# A nanobody against an alphaproteobacterial HIT family protein

The target, a HIT family protein from Alphaproteobacteria: MLIDKPIGRLTNFYLLGSIEPDRPAQSLVVPFRHMATLFELNSAEWAELGNALQVAKSFLDPFRPSGWTIGWNVGAIAGQEVFHAHLHVVARFAEEPTAGRGIHALFRTP

The starting nanobody, numbered sequentially along its chain: EVQLQASGGGLVQAGGSLRLSCAASGSGFRIFMWAWYRQSPGKERELVAKSLLGRISYADSVKGRFTISNDAAKNTVDLQMNSLKPEDTAVYYCNAVYLDTGVELATVPDVWGQGTQVTVSS

Predicted complex (target, then binder):
Amino acid sequence: MLIDKPIGRLTNFYLLGSIEPDRPAQSLVVPFRHMATLFELNSAEWAELGNALQVAKSFLDPFRPSGWTIGWNVGAIAGQEVFHAHLHVVARFAEEPTAGRGIHALFRTP
Amino acid sequence: EVQLQASGGGLVQAGGSLRLSCAASGSGFRIFMWAWYRQSPGKERELVAKSLLGRISYADSVKGRFTISNDAAKNTVDLQMNSLKPEDTAVYYCNAVYLDTGVELATVPDVWGQGTQVTVSS
Repeated sequence: MLIDKPIGRLTNFYLLGSIEPDRPAQSLVVPFRHMATLFELNSAEWAELGNALQVAKSFLDPFRPSGWTIGWNVGAIAGQEVFHAHLHVVARFAEEPTAGRGIHALFRTP
Repeated sequence: EVQLQASGGGLVQAGGSLRLSCAASGSGFRIFMWAWYRQSPGKERELVAKSLLGRISYADSVKGRFTISNDAAKNTVDLQMNSLKPEDTAVYYCNAVYLDTGVELATVPDVWGQGTQVTVSS
């Protein structure tokens, strides 16, 4: 069963939504052109990314998130498992067990 | 298209109880969020209780007195309201967010039921 559903297509990116019980709700912004990391995006892709982000956010807005964690995992050591660039747009909620824990949590463990 | 029907409102004395119910019509959908909102005349609609992706939360003003619960098999959500106060007088609205994959591109529709009046007399 696929957990990612197509939610939009733009010129340079397609967008996926991921909503399942007991998992973070998120959208993914994925370039059509293959490259491993965001550092390889071209000028047209960079120019469109802001719009892509807004579309990705709008998909999740009906849940009325309390906040967002938005980012890229770049490289295996940073948690990248698929070596095609993709931007995570993660809706955050006061009700989740990890509320208040974001990227800065990396600096608090060990 | 999913439609919501709320019921269970009415008039009750302070200290009493009411149970609101909301049913989603249709088939082939999965609801990921249920919420109850309320609105008093001249005020903005406020969140009362929410069930989202398996997690429940309440407005501070109703904690310990109200309980949200849902039945996935029946596609219903209830709000049990105990120890009611005159301040709880409002029109109550149920709200649901579901995943619609019946088209090429998935969407997350946000649907609302008709309001049901709850009046708490002193």

All structures and binding effects described here, however plausible, were computed rather than measured.

## Step 1: K50->D and T107->I

The binder's K50, in CDR2, formed a salt bridge with target E95, while T107, in CDR3, grazed target F59. For predicted binding, K50->D with T107->I was very harmful. No reliable binding mode emerged. Aspartate probably repelled E95, although its effect was not isolated.

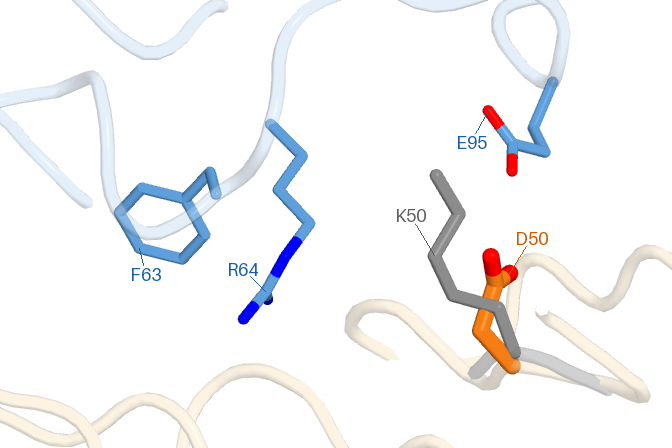
K50->D, overlaid on the parent's pose, with the old side chain gray, the new one orange and target F63, R64 and E95 blue. In every panel, a dashed line is a polar contact in that particular model; only those that persist from model to model count as bonds in the text.

## Step 2: S57->V and A106->T

S57, in CDR2, hydrogen-bonded to target E95; A106, in CDR3, lay against target K5 and shared a backbone hydrogen bond with target P6. With both mutations made, recognition was expected to deteriorate sharply. The complex could not be modelled confidently. Valine may have left E95 without a polar partner, or the branched threonine may have disturbed the backbone pairing.

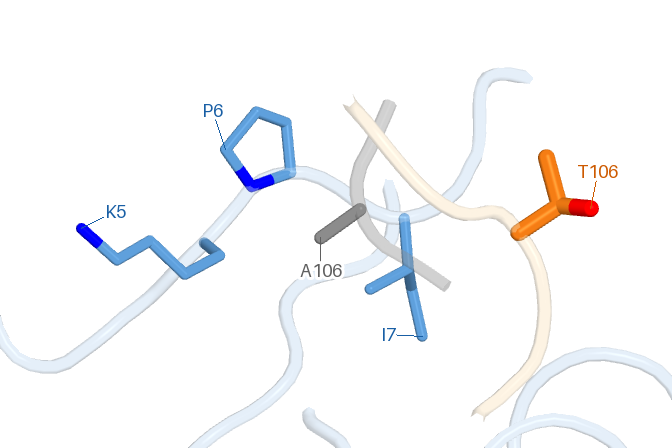
A106->T, overlaid on the parent's pose, beside target K5, P6 and I7.

## Step 3: D110->G

D110, in CDR3, formed a salt bridge with target R64. In the D110->G variant, modelled recognition was far poorer than in the parent, with no dependable pose. Glycine removed the charge but may also have loosened the loop, so the salt bridge itself was not shown to be essential.

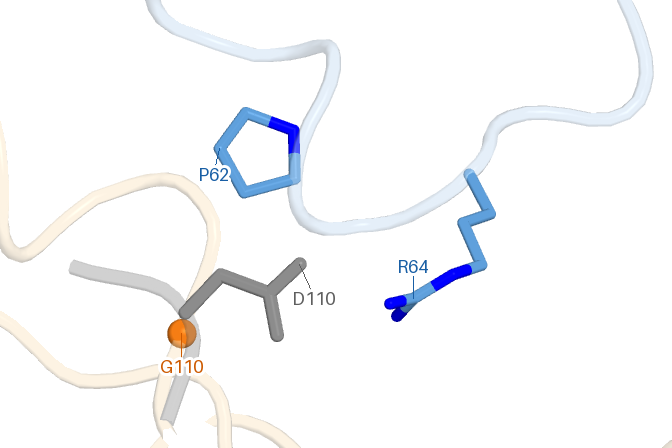
D110->G, overlaid on the parent's pose, beside target P62 and R64.

## Step 4: S57->E

Glutamate replaced the CDR2 serine that hydrogen-bonded to target E95. Predicted affinity for the S57->E variant went down. Its placement was uncertain, but repulsion between neighboring carboxylates was a likely cause.

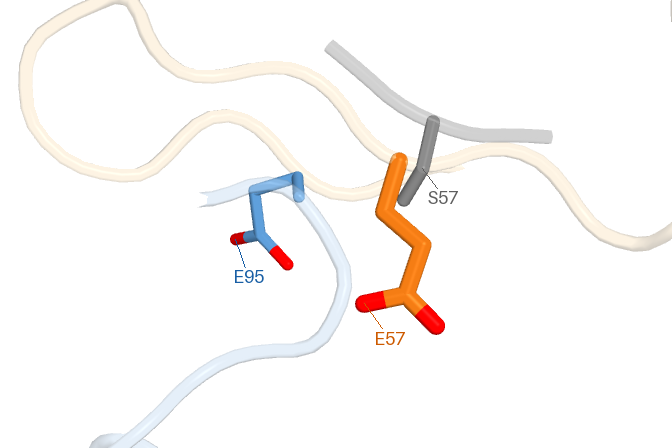
S57->E beside target E95.

## Step 5: F32->A and L53->G

F32, in CDR1, rested against target I19, E20, P21 and F63; L53, in CDR2, skimmed target I19 through R23, and A25. For predicted binding, trimming both was of little consequence, and the parent was kept. A32 still reached F63 and G53 grazed P21, while binder S57 lost its hydrogen bond and binder V108 left target P62. Neither large side chain appeared indispensable.

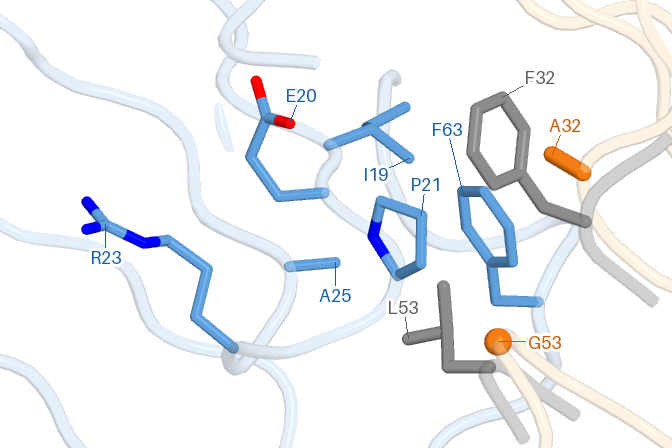
F32->A and L53->G among target I19, E20, P21, R23, A25 and F63.

## Step 6: R30->K, L53->A and D110->W

R30, in CDR1, formed a salt bridge with target E20, L53 brushed the same target loop, and D110 paired with target R64. With all three replaced, recognition was predicted to deteriorate severely. No trustworthy complex resulted. Tryptophan may have been too bulky beside R64, but the other mutations could have contributed.

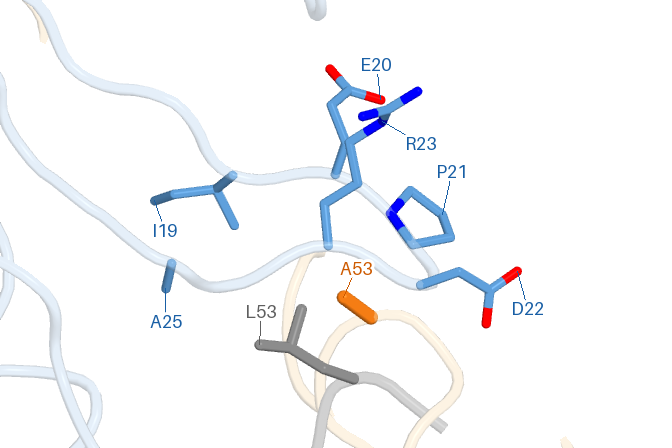
L53->A beside target I19 through R23, and A25.

## Step 7: L53->K and V108->F

L53 lightly touched the target loop around P21; V108, in CDR3, sat against the target's helical F59, P62 and F63. In the double variant, predicted recognition about equaled that of the parent, which was retained. K53 settled against P21, and F108 exchanged P62 for target I19. Binder K50 gained a hydrogen bond to the F63 backbone, but binder F32, T101 and L105 each lost some packing, so gains and losses perhaps cancelled.

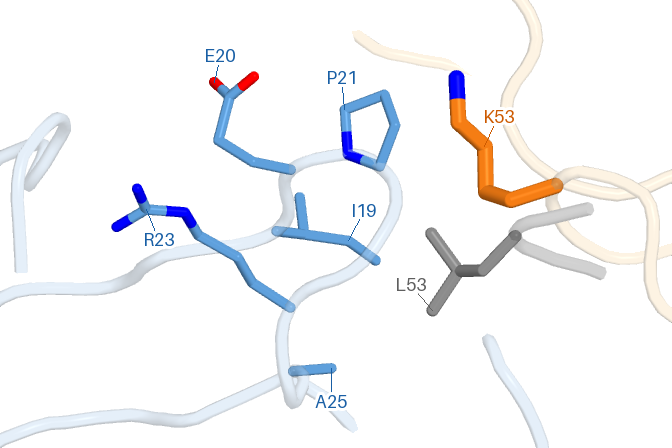
L53->K beside target I19, E20, P21, R23 and A25.

## Step 8: S57->R

Arginine replaced the serine that touched and hydrogen-bonded to target E95. Predicted affinity went up, and this variant became the parent. R57 lay against E95 without that hydrogen bond, while binder F32, R55 and T101 lost contact with target P21, E95 and K5, respectively. The contacts alone did not explain the gain, but the contrast with glutamate suggested that positive charge suited the surroundings of E95.

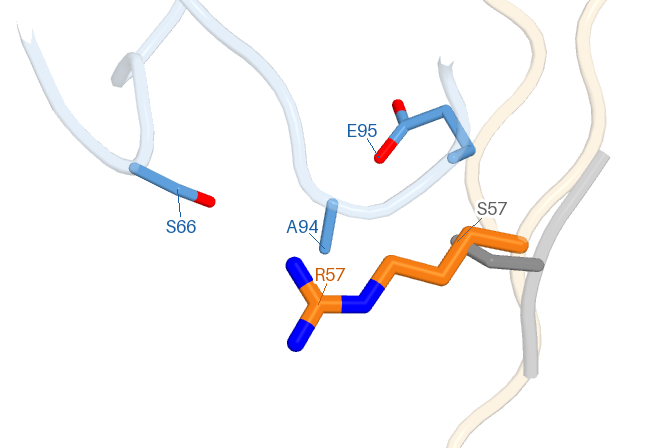
S57->R beside target S66, A94 and E95.

## Step 9: L52->E and L105->N

L52, in CDR2, nestled against target F63 and F93, and L105, in CDR3, covered target P6, I7 and G8. For modelled binding, these polar replacements were very harmful, leaving no convincing pose. Either could have removed hydrophobic packing, and burying glutamate against aromatic rings was probably costly.

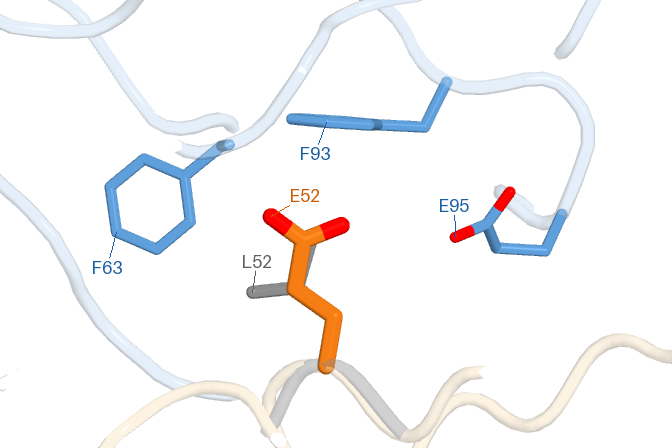
L52->E, overlaid on the parent's pose, beside target F63, F93 and E95.

## Step 10: V108->W

In this parent, V108 contacted target F59 and F63. With tryptophan there, recognition was expected to deteriorate. W108 additionally reached target I19 and P62 and hydrogen-bonded to the F59 backbone, but binder L105 lost target G8. The large ring may have won its local contacts by displacing the rest of CDR3.

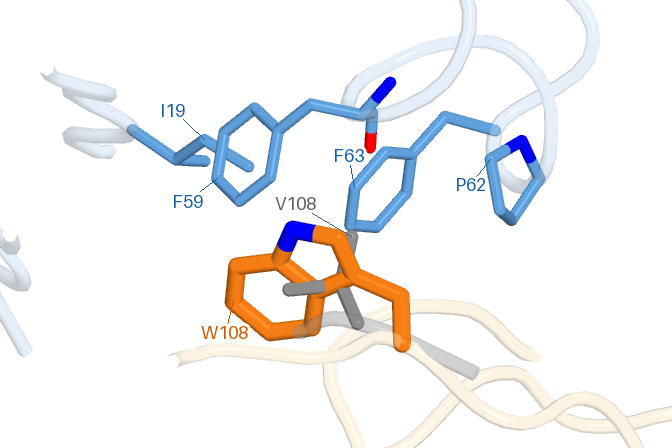
V108->W among target I19, F59, P62 and F63.

## Step 11: V103->S, L105->F and P109->G

Of these CDR3 residues, only L105 held steady contacts, along the target strand at P6, I7 and G8. In the triple variant, predicted recognition was improved over the parent, and all three mutations were carried forward.

F105 extended the contact to target R9, while S103 and G109 made no lasting contact. Binder F32 and R55 recovered target P21 and E95, and binder L53 gained a backbone hydrogen bond with target D22. The flat ring plausibly covered the strand better, though altered loop shape could also have helped.

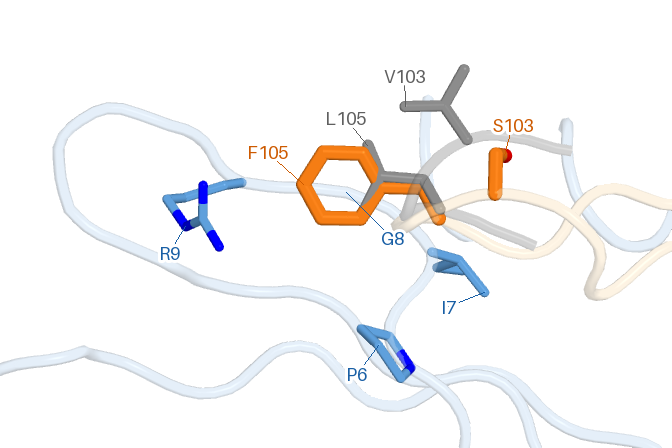
L105->F and V103->S with target P6, I7, G8 and R9.

## Step 12: F32->L and D110->V

F32 touched target I19, P21 and F63, and D110 paired with target R64. Predicted affinity for the double variant stayed about the same, and the parent stood. L32 contacted target M1, I19 and F63, and V110 met target P62. Binder L53 traded its backbone bond for packing along target I19 to P21, while binder R55 and R57 loosened their hold on target E95. New nonpolar contacts may have offset the lost salt bridges.

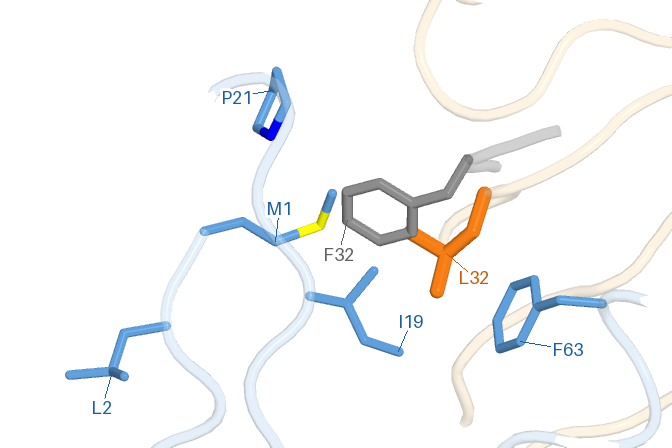
F32->L among target M1, L2, I19, P21 and F63.

## Step 13: F32->A and D110->S

Smaller residues replaced the same ring, against target I19, P21 and F63, and the same partner of target R64. For predicted binding, the pair was beneficial, and it entered the parent.

A32 kept only F63, and S110 merely grazed target P62 and R64. Binder L53 lost its backbone bond and binder R57 a salt bridge to target E95, but L53 now pressed against I19 and P21, and binder L99 reached target M1. Smaller side chains perhaps let neighboring leucines settle closer, although neither mutation was tested alone.

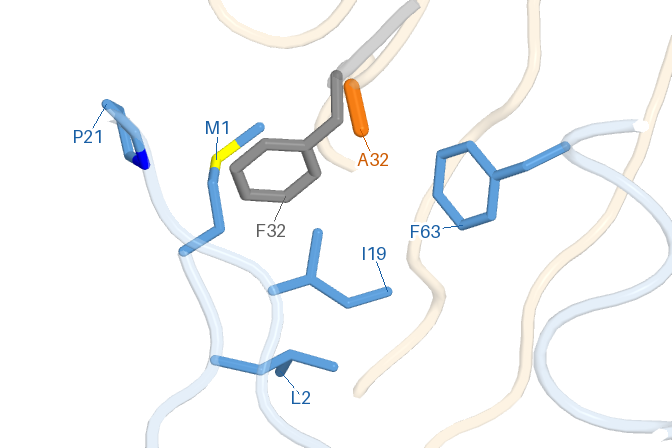
F32->A among target M1, L2, I19, P21 and F63.

## Step 14: L53->R and T101->S

L53 now lay along target I19, E20 and P21, while T101, in CDR3, brushed target L2. With both mutations made, recognition was predicted to worsen. R53 hydrogen-bonded to the target backbone at I19, E20 and R23 and touched P21 and A25; S101 grazed target K5. Binder R30 regained its bridge to E20, but it and binder L99 both left target M1. The new polar bonds may not have repaid the lost packing and the cost of desolvating arginine.

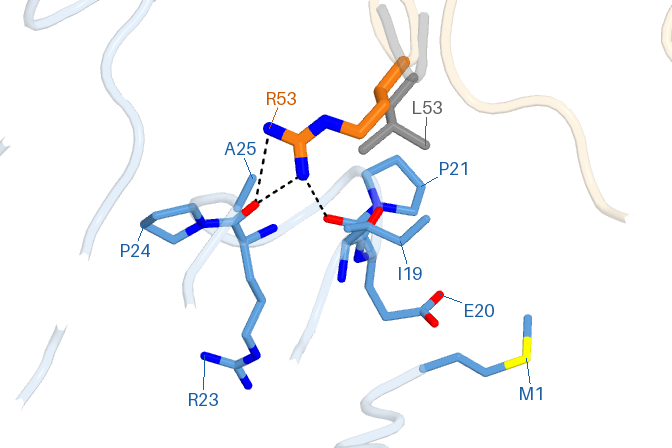
L53->R among target M1, I19, E20, P21, R23, P24 and A25.

## Step 15: K50->P, L52->P and T101->L

K50 paired with target E95, L52 contacted target F63 and F93, and T101 skimmed target L2. In this variant, computed recognition was far poorer than in the parent. Both prolines made only glancing contacts, and the binder's framework Y37 lost its hydrogen bond to target R64. A backbone hydrogen bond from L101 to target K5 and extra packing by binder L53 did not compensate. The prolines probably distorted CDR2 besides removing useful side chains.

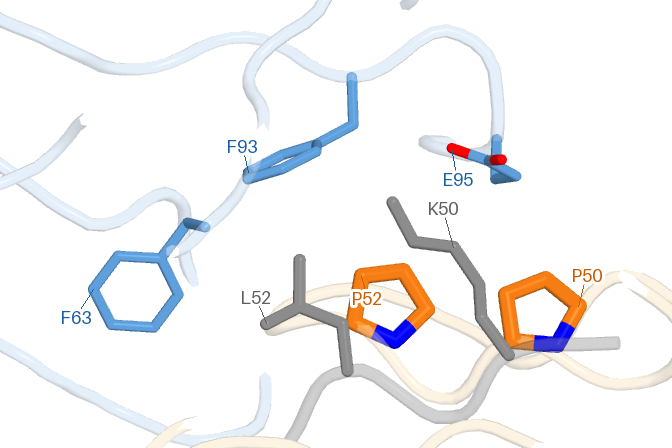
L52->P and K50->P beside target F63, F93 and E95.

## Step 16: A32->H, L52->I and S110->N

A32 touched target F63, L52 spanned target F63 and F93, and S110 grazed target P62 and R64. Predicted affinity for the triple variant went down. H32 added target I19, I52 exchanged F63 for target E95, and N110 remained peripheral. Binder R57 regained its salt bridge, but binder L53 and L99 lost packing. Histidine may have crowded those leucines, or isoleucine's branching may have fitted F63 poorly.

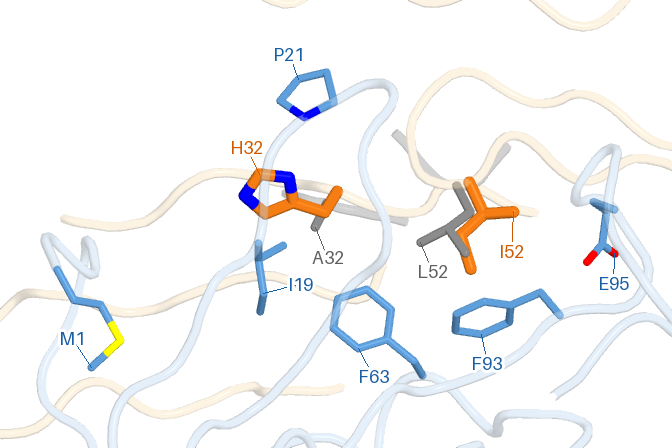
L52->I and A32->H among target M1, I19, P21, F63, F93 and E95.

## Step 17: L52->Y, R55->K and T101->P

L52 sat against target F63 and F93, its CDR2 neighbor R55 against target P97, and T101 near target L2. For predicted binding, the combination was very harmful. Without a credible pose the cause stayed open; an oversized tyrosine and a proline-kinked CDR3 were both possible.

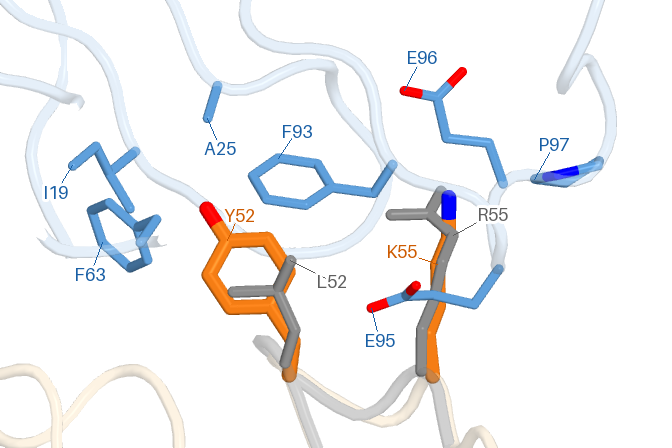
L52->Y and R55->K, overlaid on the parent's pose, with target residues including F63, F93, E95 and P97.

## Step 18: L52->P

This mutation altered only the leucine spanning target F63 and F93. With proline there, recognition was expected to deteriorate greatly, and no reliable complex was obtained. Position 52 thus mattered by itself, probably through both side-chain fit and backbone shape.

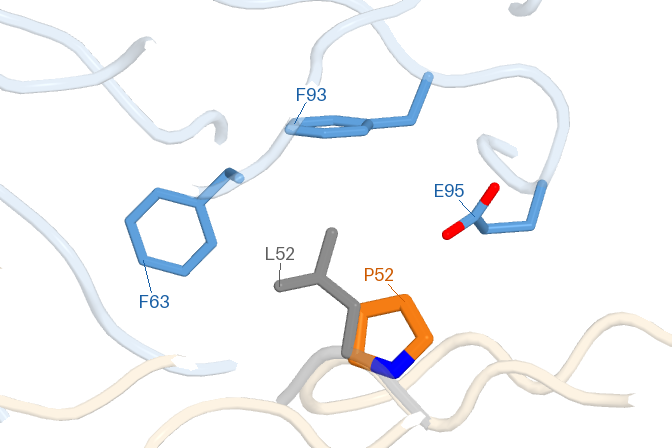
L52->P, overlaid on the parent's pose, beside target F63, F93 and E95.

## Step 19: K50->G, L52->I and R55->M

In CDR2, K50 bridged to target E95, L52 met target F63 and F93, and R55 touched target P97. In this variant, predicted recognition was poorer than in the parent. G50 made no steady contact, I52 kept only F93, and M55 moved onto target F93, E95 and E96. Binder R57 formed a salt bridge with E95, apparently too little to compensate. As in step 16, isoleucine missed F63.

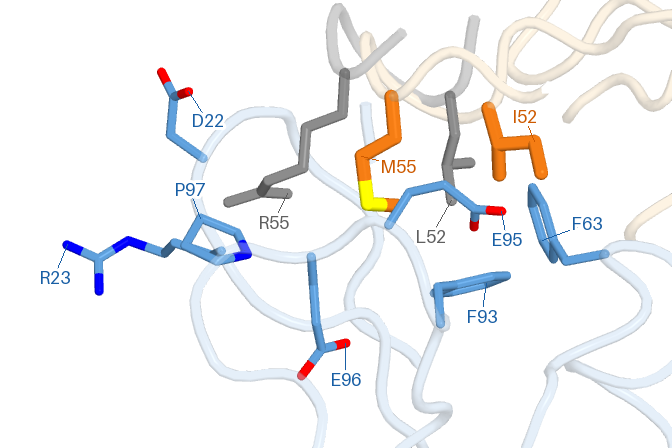
R55->M and L52->I with target residues including F63, F93, E95, E96 and P97.

## The resulting design

The best design came from step 13 and carried F32->A, S57->R, V103->S, L105->F, P109->G and D110->S. It was predicted to bind far better than the starting nanobody, through a confidently modelled interface.

Its sequence: EVQLQASGGGLVQAGGSLRLSCAASGSGFRIAMWAWYRQSPGKERELVAKSLLGRIRYADSVKGRFTISNDAAKNTVDLQMNSLKPEDTAVYYCNAVYLDTGSEFATVGSVWGQGTQVTVSS

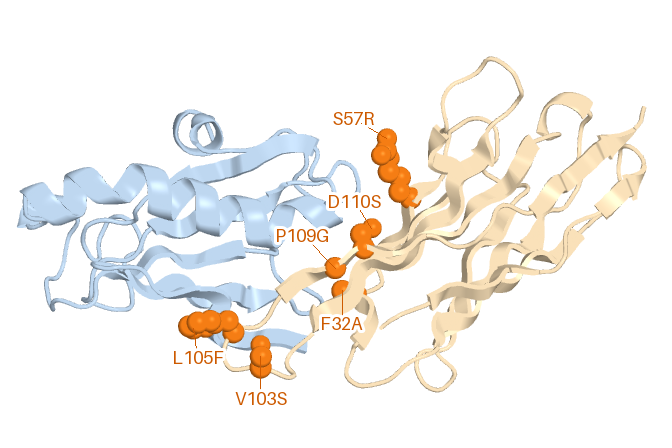
The final complex, with the target pale blue, the binder pale orange and side chains differing from the start as orange spheres.

## What the target asked of a binder

The predictions favored modestly sized nonpolar side chains around target F63, supplied by binder A32, M33, L52, V97 and V108. Leucine at 52 spanned target F63 and F93, and every variant replacing it fared worse. Binder L53 and L99 extended the packing over target I19 to P21, M1 and L2. Along the target strand from P6 to R9, the favored arrangement combined the binder's aromatic F105, a backbone hydrogen bond from A106 and a salt bridge from E104.

Around this core, the predictions favored positive charge at binder positions 50 and 57, facing target E95, and hydrogen bonds from binder Y37 and N95 to target R64. An acid at binder position 110 was dispensable when serine or valine replaced it alongside a smaller residue at 32.

Disfavored as single binder mutations were glutamate at 57, proline at 52, tryptophan at 108 and glycine at 110. Combinations that removed binder K50 or made positions 52 and 105 polar also lowered predicted binding, and added local contacts did not reliably help when neighboring packing was lost.